The target was RaiA, a ribosome-associated translation inhibitor from a Bacteroidota bacterium. Its binding site brought together a loop running into a strand, a second loop, and the end of the C-terminal helix. The binder was a 64-residue minibinder with three helices. All structures and binding effects described here were computed, and none was measured.

Target sequence: MRYEIHAGNVKVSSAFTGYVEDRMQRLLSDFAFIVSSDLYLHELGTKSPAHQVRFRVQVPGETLVVEERGNNFQEAFDAALSAMRRQLTRYKETIRS

Starting binder sequence: QPPLAASREAGRRFKEEYLPVYVRRGAVPAELARRAARLILELGGRGASEREIWKVFFRVYLDR

In silico complex, binder last:
Amino acid sequence: MRYEIHAGNVKVSSAFTGYVEDRMQRLLSDFAFIVSSDLYLHELGTKSPAHQVRFRVQVPGETLVVEERGNNFQEAFDAALSAMRRQLTRYKETIRS
Amino acid sequence: QPPLAASREAGRRFKEEYLPVYVRRGAVPAELARRAARLILELGGRGASEREIWKVFFRVYLDR
Repeated sequence: MRYEIHAGNVKVSSAFTGYVEDRMQRLLSDFAFIVSSDLYLHELGTKSPAHQVRFRVQVPGETLVVEERGNNFQEAFDAALSAMRRQLTRYKETIRS
Repeated sequence: QPPLAASREAGRRFKEEYLPVYVRRGAVPAELARRAARLILELGGRGASEREIWKVFFRVYLDR
């Protein structure tokens, strides 16, 4: 398993951590070329949506980064995961061609 | 085309930084690790860029 969650002072539930673990294992299975991944969790002092997930993925030759917001961390993470899957698919197509 | 020294360094970096991750995670079978390392260094020694090394490596070991 090759990812880290960086929450700083933000408190996250074990339910959220288990949710992320499950999805990250699937992501690494689908994109075996991922070298490392980092999730950064922030609570913003702005109006809704106030929860931000920044998702950084290292692949050979590039660092892929997405940033999404949601009304809770799961919503923000789901959006970030979806956006990252699109970037990883595009990266994979680039190295295949 | 990159200078030969840069290509050799790219080969070394791929072999030292990326390959161990793939082997440890099981994406490259451990019994094939030396063969994979040899391919990477051979490509670097021939002047292949990091991108070219990655494309060949991906096709041989990681594409499905």

On the target, the site included Ala32 to Val35 in the first loop and strand, Pro60 in the second loop, and Tyr91 to Arg96 in the helix. Each round was built on and compared with the reference, the best design up to that point, beginning with the starting binder.

## Round 1: Lys55

The first change put glutamate in place of Lys55, which lay in the binder's third helix against the target's Ile95. Predicted affinity was essentially unchanged, and the starting design remained the reference.

Glu55 still rested on Ile95, suggesting that this contact relied on the side chain's carbon stem more than its charge. Elsewhere, binder Arg25 gained a hydrogen bond to the backbone of target Val35, while binder Phe58 lost touch with target Arg96.

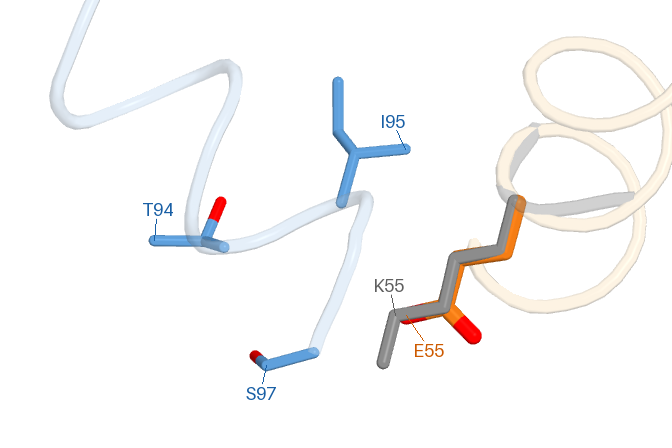
Glutamate (orange) in place of binder Lys55 (gray), with target Thr94, Ile95 and Ser97 in blue. Here and below, any dashes link polar atoms that lie close in one sampled model; the text follows the consensus of the predictions, so the two can differ.

## Round 2: Phe58

Leucine was tried in place of Phe58, a third-helix residue whose ring packed against the target's Phe33, Lys92, Ile95 and Arg96. Predicted affinity decreased, and the change was dropped.

Leu58 reached only Ile95. Although also hydrophobic, leucine probably lacked the breadth to bridge the target's loop and helix.

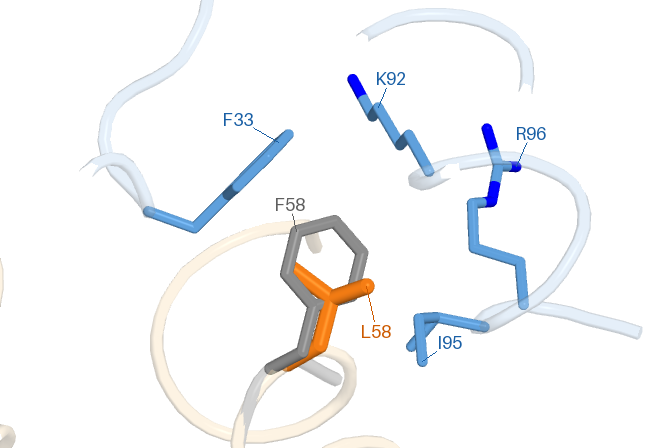
Leucine in place of binder Phe58, with target Phe33, Lys92, Ile95 and Arg96.

## Round 3: Asp63

In the binder's tail, tryptophan went in place of Asp63, which formed a salt bridge with target Arg96. The result was a decrease in predicted affinity, so the reference stood.

The variant could not be placed reliably on the target, leaving its contacts unknown. Trading a complementary charge for a bulky neutral ring was a plausible cause.

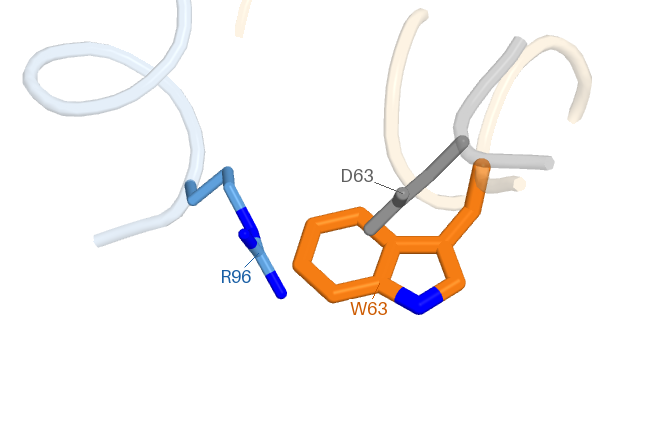
Tryptophan in place of binder Asp63, with target Arg96.

## Round 4: Glu50 and Phe58

This round combined glutamine in place of Glu50 with leucine in place of Phe58. Both sat in the third helix, where Glu50 grazed target Gly61 and Phe58 contacted Phe33, Lys92, Ile95 and Arg96. Predicted affinity decreased, and neither change was kept.

Gln50 brushed Pro60 and Gly61, and Leu58 again held only Ile95. Binder Lys55 gained a hydrogen bond to the backbone of target Ser97, and binder Asp63 a salt bridge to target Lys92. Given round 2, the missing ring was probably enough to explain the decrease.

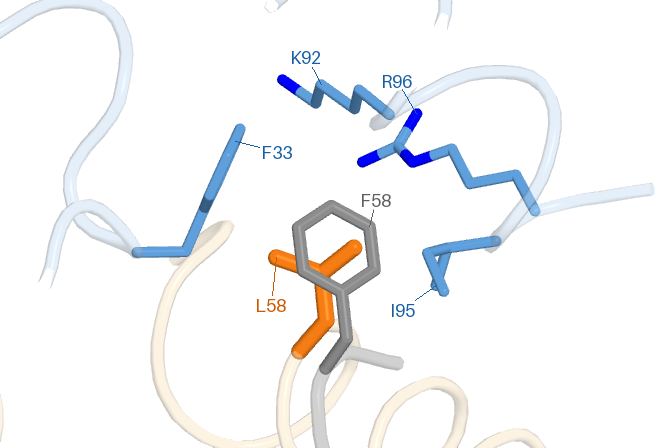
Leucine in place of binder Phe58, with target Phe33, Lys92, Ile95 and Arg96.

## Round 5: Arg34

Next came glutamate in place of Arg34, a residue of the binder's second helix with no lasting target contact. Predicted affinity increased sharply, and this design became the reference.

Glu34 made no lasting contact either, so the interface offered no direct explanation. The reversal may have eased repulsion within the arginine-rich binder, or suited the positive charges around the target site.

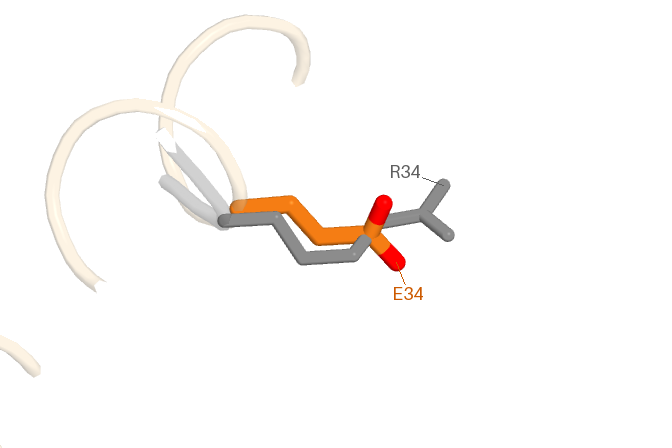
Glutamate in place of binder Arg34, with no target residue near enough to show.

## Round 6: Pro3 and Pro20

Serine was put in place of Pro3, near the binder's N-terminus, and alanine in place of Pro20, in its first helix. Neither proline was in steady contact with the target. The pair increased predicted affinity and joined Glu34 in the new reference.

The new residues also stayed clear of the target, and binder Val21 lost its contact with target Val35. Proline lacks the backbone hydrogen that a helix uses for bonding, so Ala20 might have steadied the fold, but neither change was tested alone.

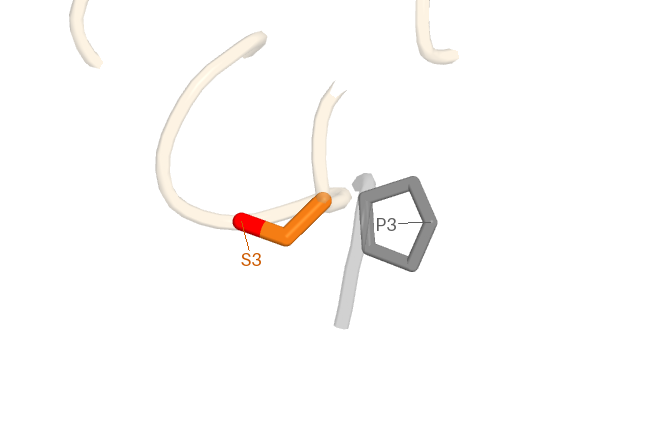
Serine in place of binder Pro3, with no target residue within drawing range.

## Round 7: Glu31 and Ala48

The changes were serine in place of Glu31, in the binder's second helix, and methionine in place of Ala48, in the following loop. Neither original residue engaged the target. Predicted affinity held about level, and the round 6 design remained the reference.

Ser31 and Met48 formed no steady contacts, probably because both lay too far from the site.

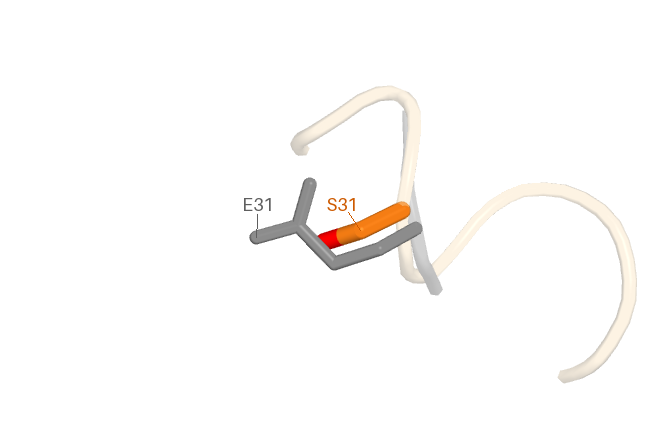
Serine in place of binder Glu31, with no target residue close enough to draw.

## Round 8: Tyr18 and Trp54

Methionine in place of Tyr18 was paired with alanine in place of Trp54. From the first helix, Tyr18 packed against target Val35 and Pro60. From the third, Trp54 contacted Phe33, Pro60, Tyr91 and Ile95, and hydrogen-bonded to Tyr91. A large decrease in predicted affinity followed, and both changes were discarded.

Met18 touched Val35 and Gln58, while Ala54 kept only Pro60. Binder Phe14 now met Pro60, and binder Val21 and Tyr22 met Val35, evidently without compensating. The lost tryptophan looked the likelier cause, though the two effects could not be separated.

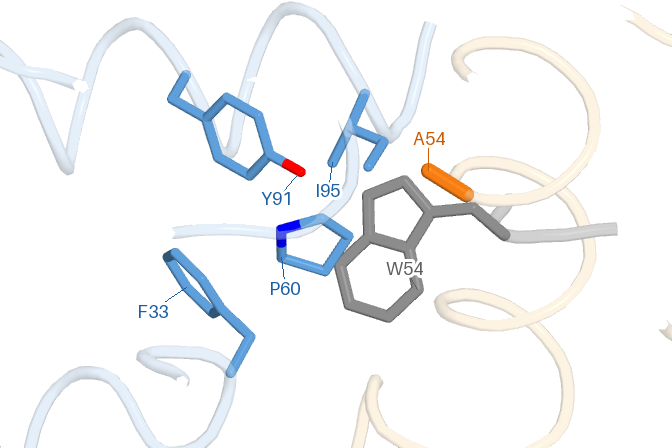
Alanine in place of binder Trp54, with target Phe33, Pro60, Tyr91 and Ile95.

## Round 9: Gly11

Alanine was introduced in place of Gly11, a first-helix residue without a steady target contact. There was no appreciable shift in predicted affinity, and the reference was retained.

Ala11 stayed off the interface, although binder Arg25 now packed against target Val35. Alanine generally favors helices more than glycine does, but no benefit showed here.

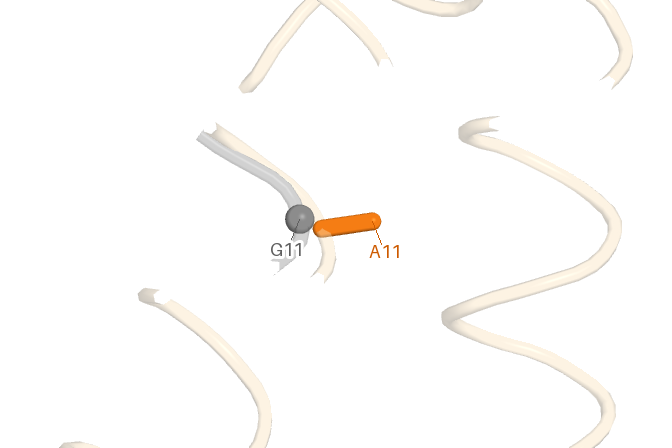
Alanine in place of binder Gly11, with no target residue near enough to show.

## Round 10: Ala48

Methionine in place of Ala48, the binder loop residue with no lasting target contact, was now tested alone. Predicted affinity barely moved, and alanine stayed.

As in round 7, the longer hydrophobic side chain found no partner on the target.

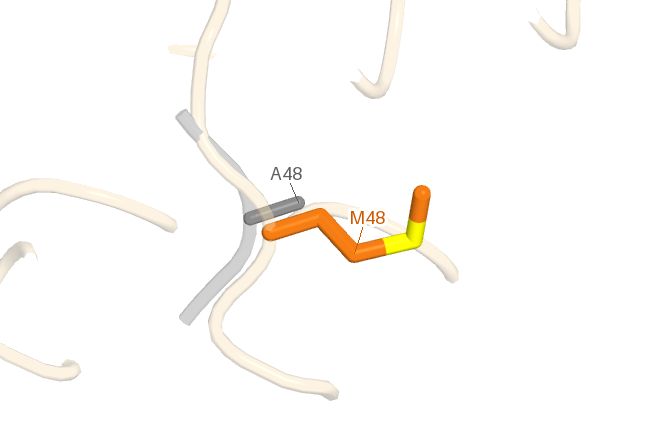
Methionine in place of binder Ala48, with no target residue within drawing range.

## Round 11: Tyr18 and Tyr22

The binder's first helix received arginine in place of Tyr18 and valine in place of Tyr22. Tyr18 lay against target Val35 and Pro60, while Tyr22 packed against Phe33 and hydrogen-bonded to its backbone. Predicted affinity decreased steeply, leaving the reference as it was.

No dependable binding arrangement emerged. Arginine would have brought charge to a hydrophobic patch, and valine had neither tyrosine's reach nor its hydroxyl. Either or both could have been responsible.

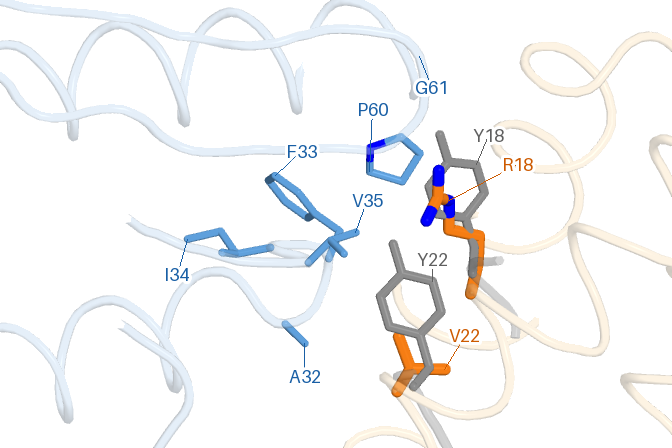
Arginine and valine in place of binder Tyr18 and Tyr22, with target Ala32 to Val35, Pro60 and Gly61.

## Round 12: Asp63 and Arg64

At the binder's C-terminus, glutamate went in place of Asp63 and tyrosine in place of Arg64. Asp63 packed against target Arg96 and formed a salt bridge with it, while Arg64 only skimmed that residue. Together the changes greatly decreased predicted affinity and were set aside.

Glu63 preserved both interactions, Tyr64 lightly touched target Ser29, Ala32, Lys92 and Arg96, and binder Arg51 gained a hydrogen bond to the backbone of target Thr94. These contacts did not explain the decrease.

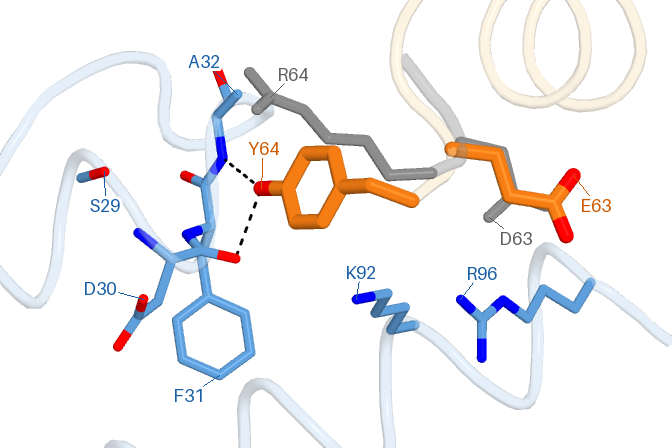
Glutamate and tyrosine in place of binder Asp63 and Arg64, with target Ser29 to Ala32, Lys92 and Arg96.

## Round 13: Glu31

Serine in place of Glu31, away from the interface in the binder's second helix, was tried by itself. Predicted affinity remained about the same, as it had in round 7, and the change was not adopted.

Ser31 made no steady contact. Its indifference to losing a negative charge hinted that the gain in round 5 was not simply a matter of net charge.

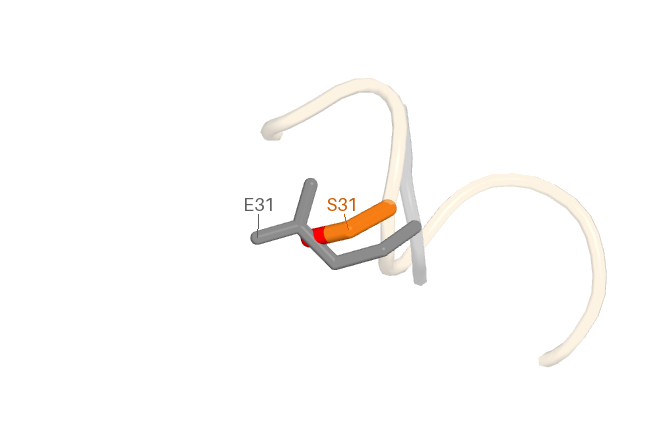
Serine in place of binder Glu31, with no target residue close enough to draw.

## Round 14: Trp54 and Asp63

This variant carried phenylalanine in place of Trp54 and glycine in place of Asp63. Trp54 hydrogen-bonded to target Tyr91 amid Phe33, Pro60 and Ile95, and Asp63 paired with Arg96. Predicted affinity decreased markedly, so the reference held.

Phe54 kept the same packing partners but could not make the hydrogen bond, and Gly63 lost Arg96. Binder Arg51 gained a salt bridge to target Glu62 and a hydrogen bond to Thr94, binder Phe14 reached Pro60, and binder Arg25 no longer sat near the like charge of target Arg2. The lost polar interactions may have outweighed all this, though their shares were unknown.

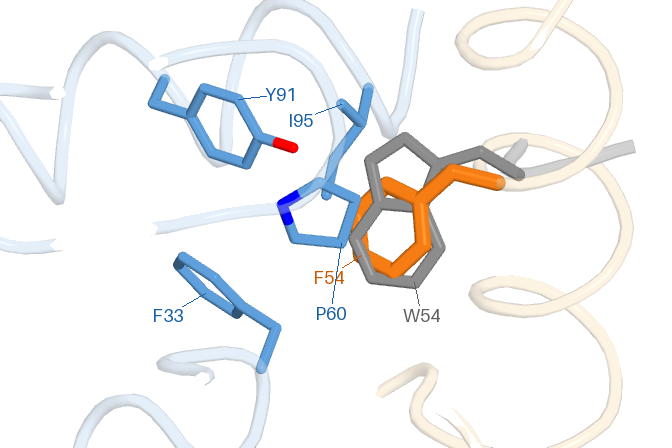
Phenylalanine in place of binder Trp54, with target Phe33, Pro60, Tyr91 and Ile95.

## Round 15: Trp54 and Lys55

Valine was put in place of Trp54, and tyrosine in place of Lys55. Trp54 spanned target Phe33, Pro60, Tyr91 and Ile95, while Lys55 leaned on Ile95 and hydrogen-bonded to the backbone of Ser97. The decrease in predicted affinity was large, and neither change went forward.

Val54 retained only Pro60 and Ile95, Tyr55 packed against Ile95 and Arg96, and binder Phe14 again reached Pro60. Both hydrogen bonds were gone. Every variant lacking Trp54 had fared much worse, which implicated the tryptophan, although it was never changed alone.

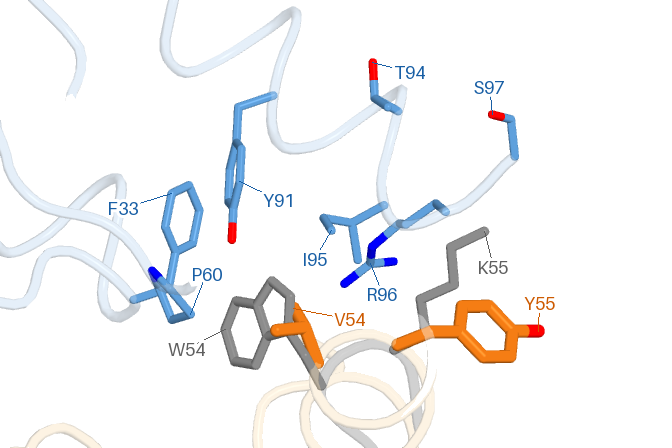
Valine and tyrosine in place of binder Trp54 and Lys55, with target Phe33, Pro60, Tyr91 and Thr94 to Ser97.

## Round 16: Leu32

Glutamate was tested in place of Leu32, a residue of the binder's second helix that did not engage the target. The change left predicted affinity roughly where it was and was not kept.

Glu32 likewise made no steady contact. An added negative charge on this helix was thus not enough to repeat the effect seen at position 34.

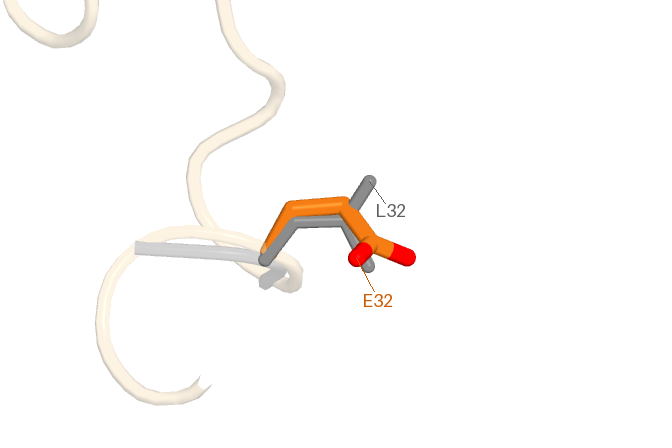
Glutamate in place of binder Leu32, with no target residue near enough to show.

## Round 17: Tyr22

In the binder's first helix, glutamate went in place of Tyr22, which packed against target Phe33 and hydrogen-bonded to its backbone. Predicted affinity decreased substantially, and tyrosine was retained.

As in round 11, the position of the binder on the target became uncertain. Glutamate and valine both lacked a ring and a hydroxyl, suggesting that this spot needed tyrosine's packing, its hydrogen bond, or both.

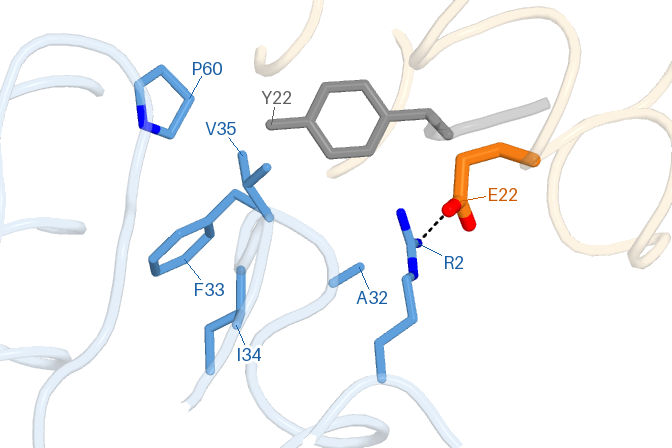
Glutamate in place of binder Tyr22, with target Arg2, Ala32 to Val35 and Pro60.

## What the predictions favored

The best design overall came from round 6, with serine in place of Pro3, alanine in place of Pro20 and glutamate in place of Arg34. Its predicted affinity was far above that of the starting binder, and its interface was modelled with confidence.

Final binder sequence: QPSLAASREAGRRFKEEYLAVYVRRGAVPAELAERAARLILELGGRGASEREIWKVFFRVYLDR

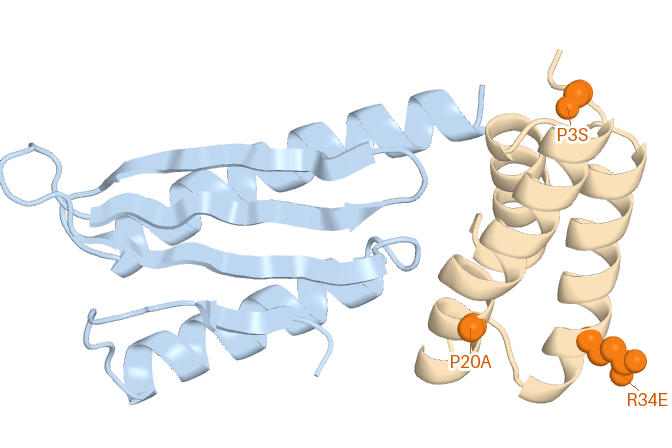
The final complex, with the target in pale blue, the binder in pale orange and the side chains that differ from the start as orange spheres.

The predictions favored large aromatic side chains against the target's hydrophobic surface. Binder Tyr22 and Phe58 had the clearest support, since changing either alone decreased predicted affinity. Tyr22 offered a ring and a hydrogen bond to target Phe33, and Phe58 bridged from Phe33 to Lys92, Ile95 and Arg96. Binder Trp54, which hydrogen-bonded to Tyr91, and Tyr18, which covered Val35 and Pro60, also appeared important, although that evidence came from paired changes.

Around this core, the predictions favored aspartate at binder position 63, opposite target Arg96, while position 55 accepted either lysine or glutamate against Ile95. Binder Arg25, bonded to the backbone of target Ile34 and Val35, and Leu62, against Phe33, completed the interface but were never varied.

The changes to avoid were shrinking or charging the aromatic residues, removing the acid at position 63, and combining Glu63 with Tyr64. The predicted gains came from positions with no steady target contact, so the favored design kept its interface side chains and paired them with Glu34, Ser3 and Ala20.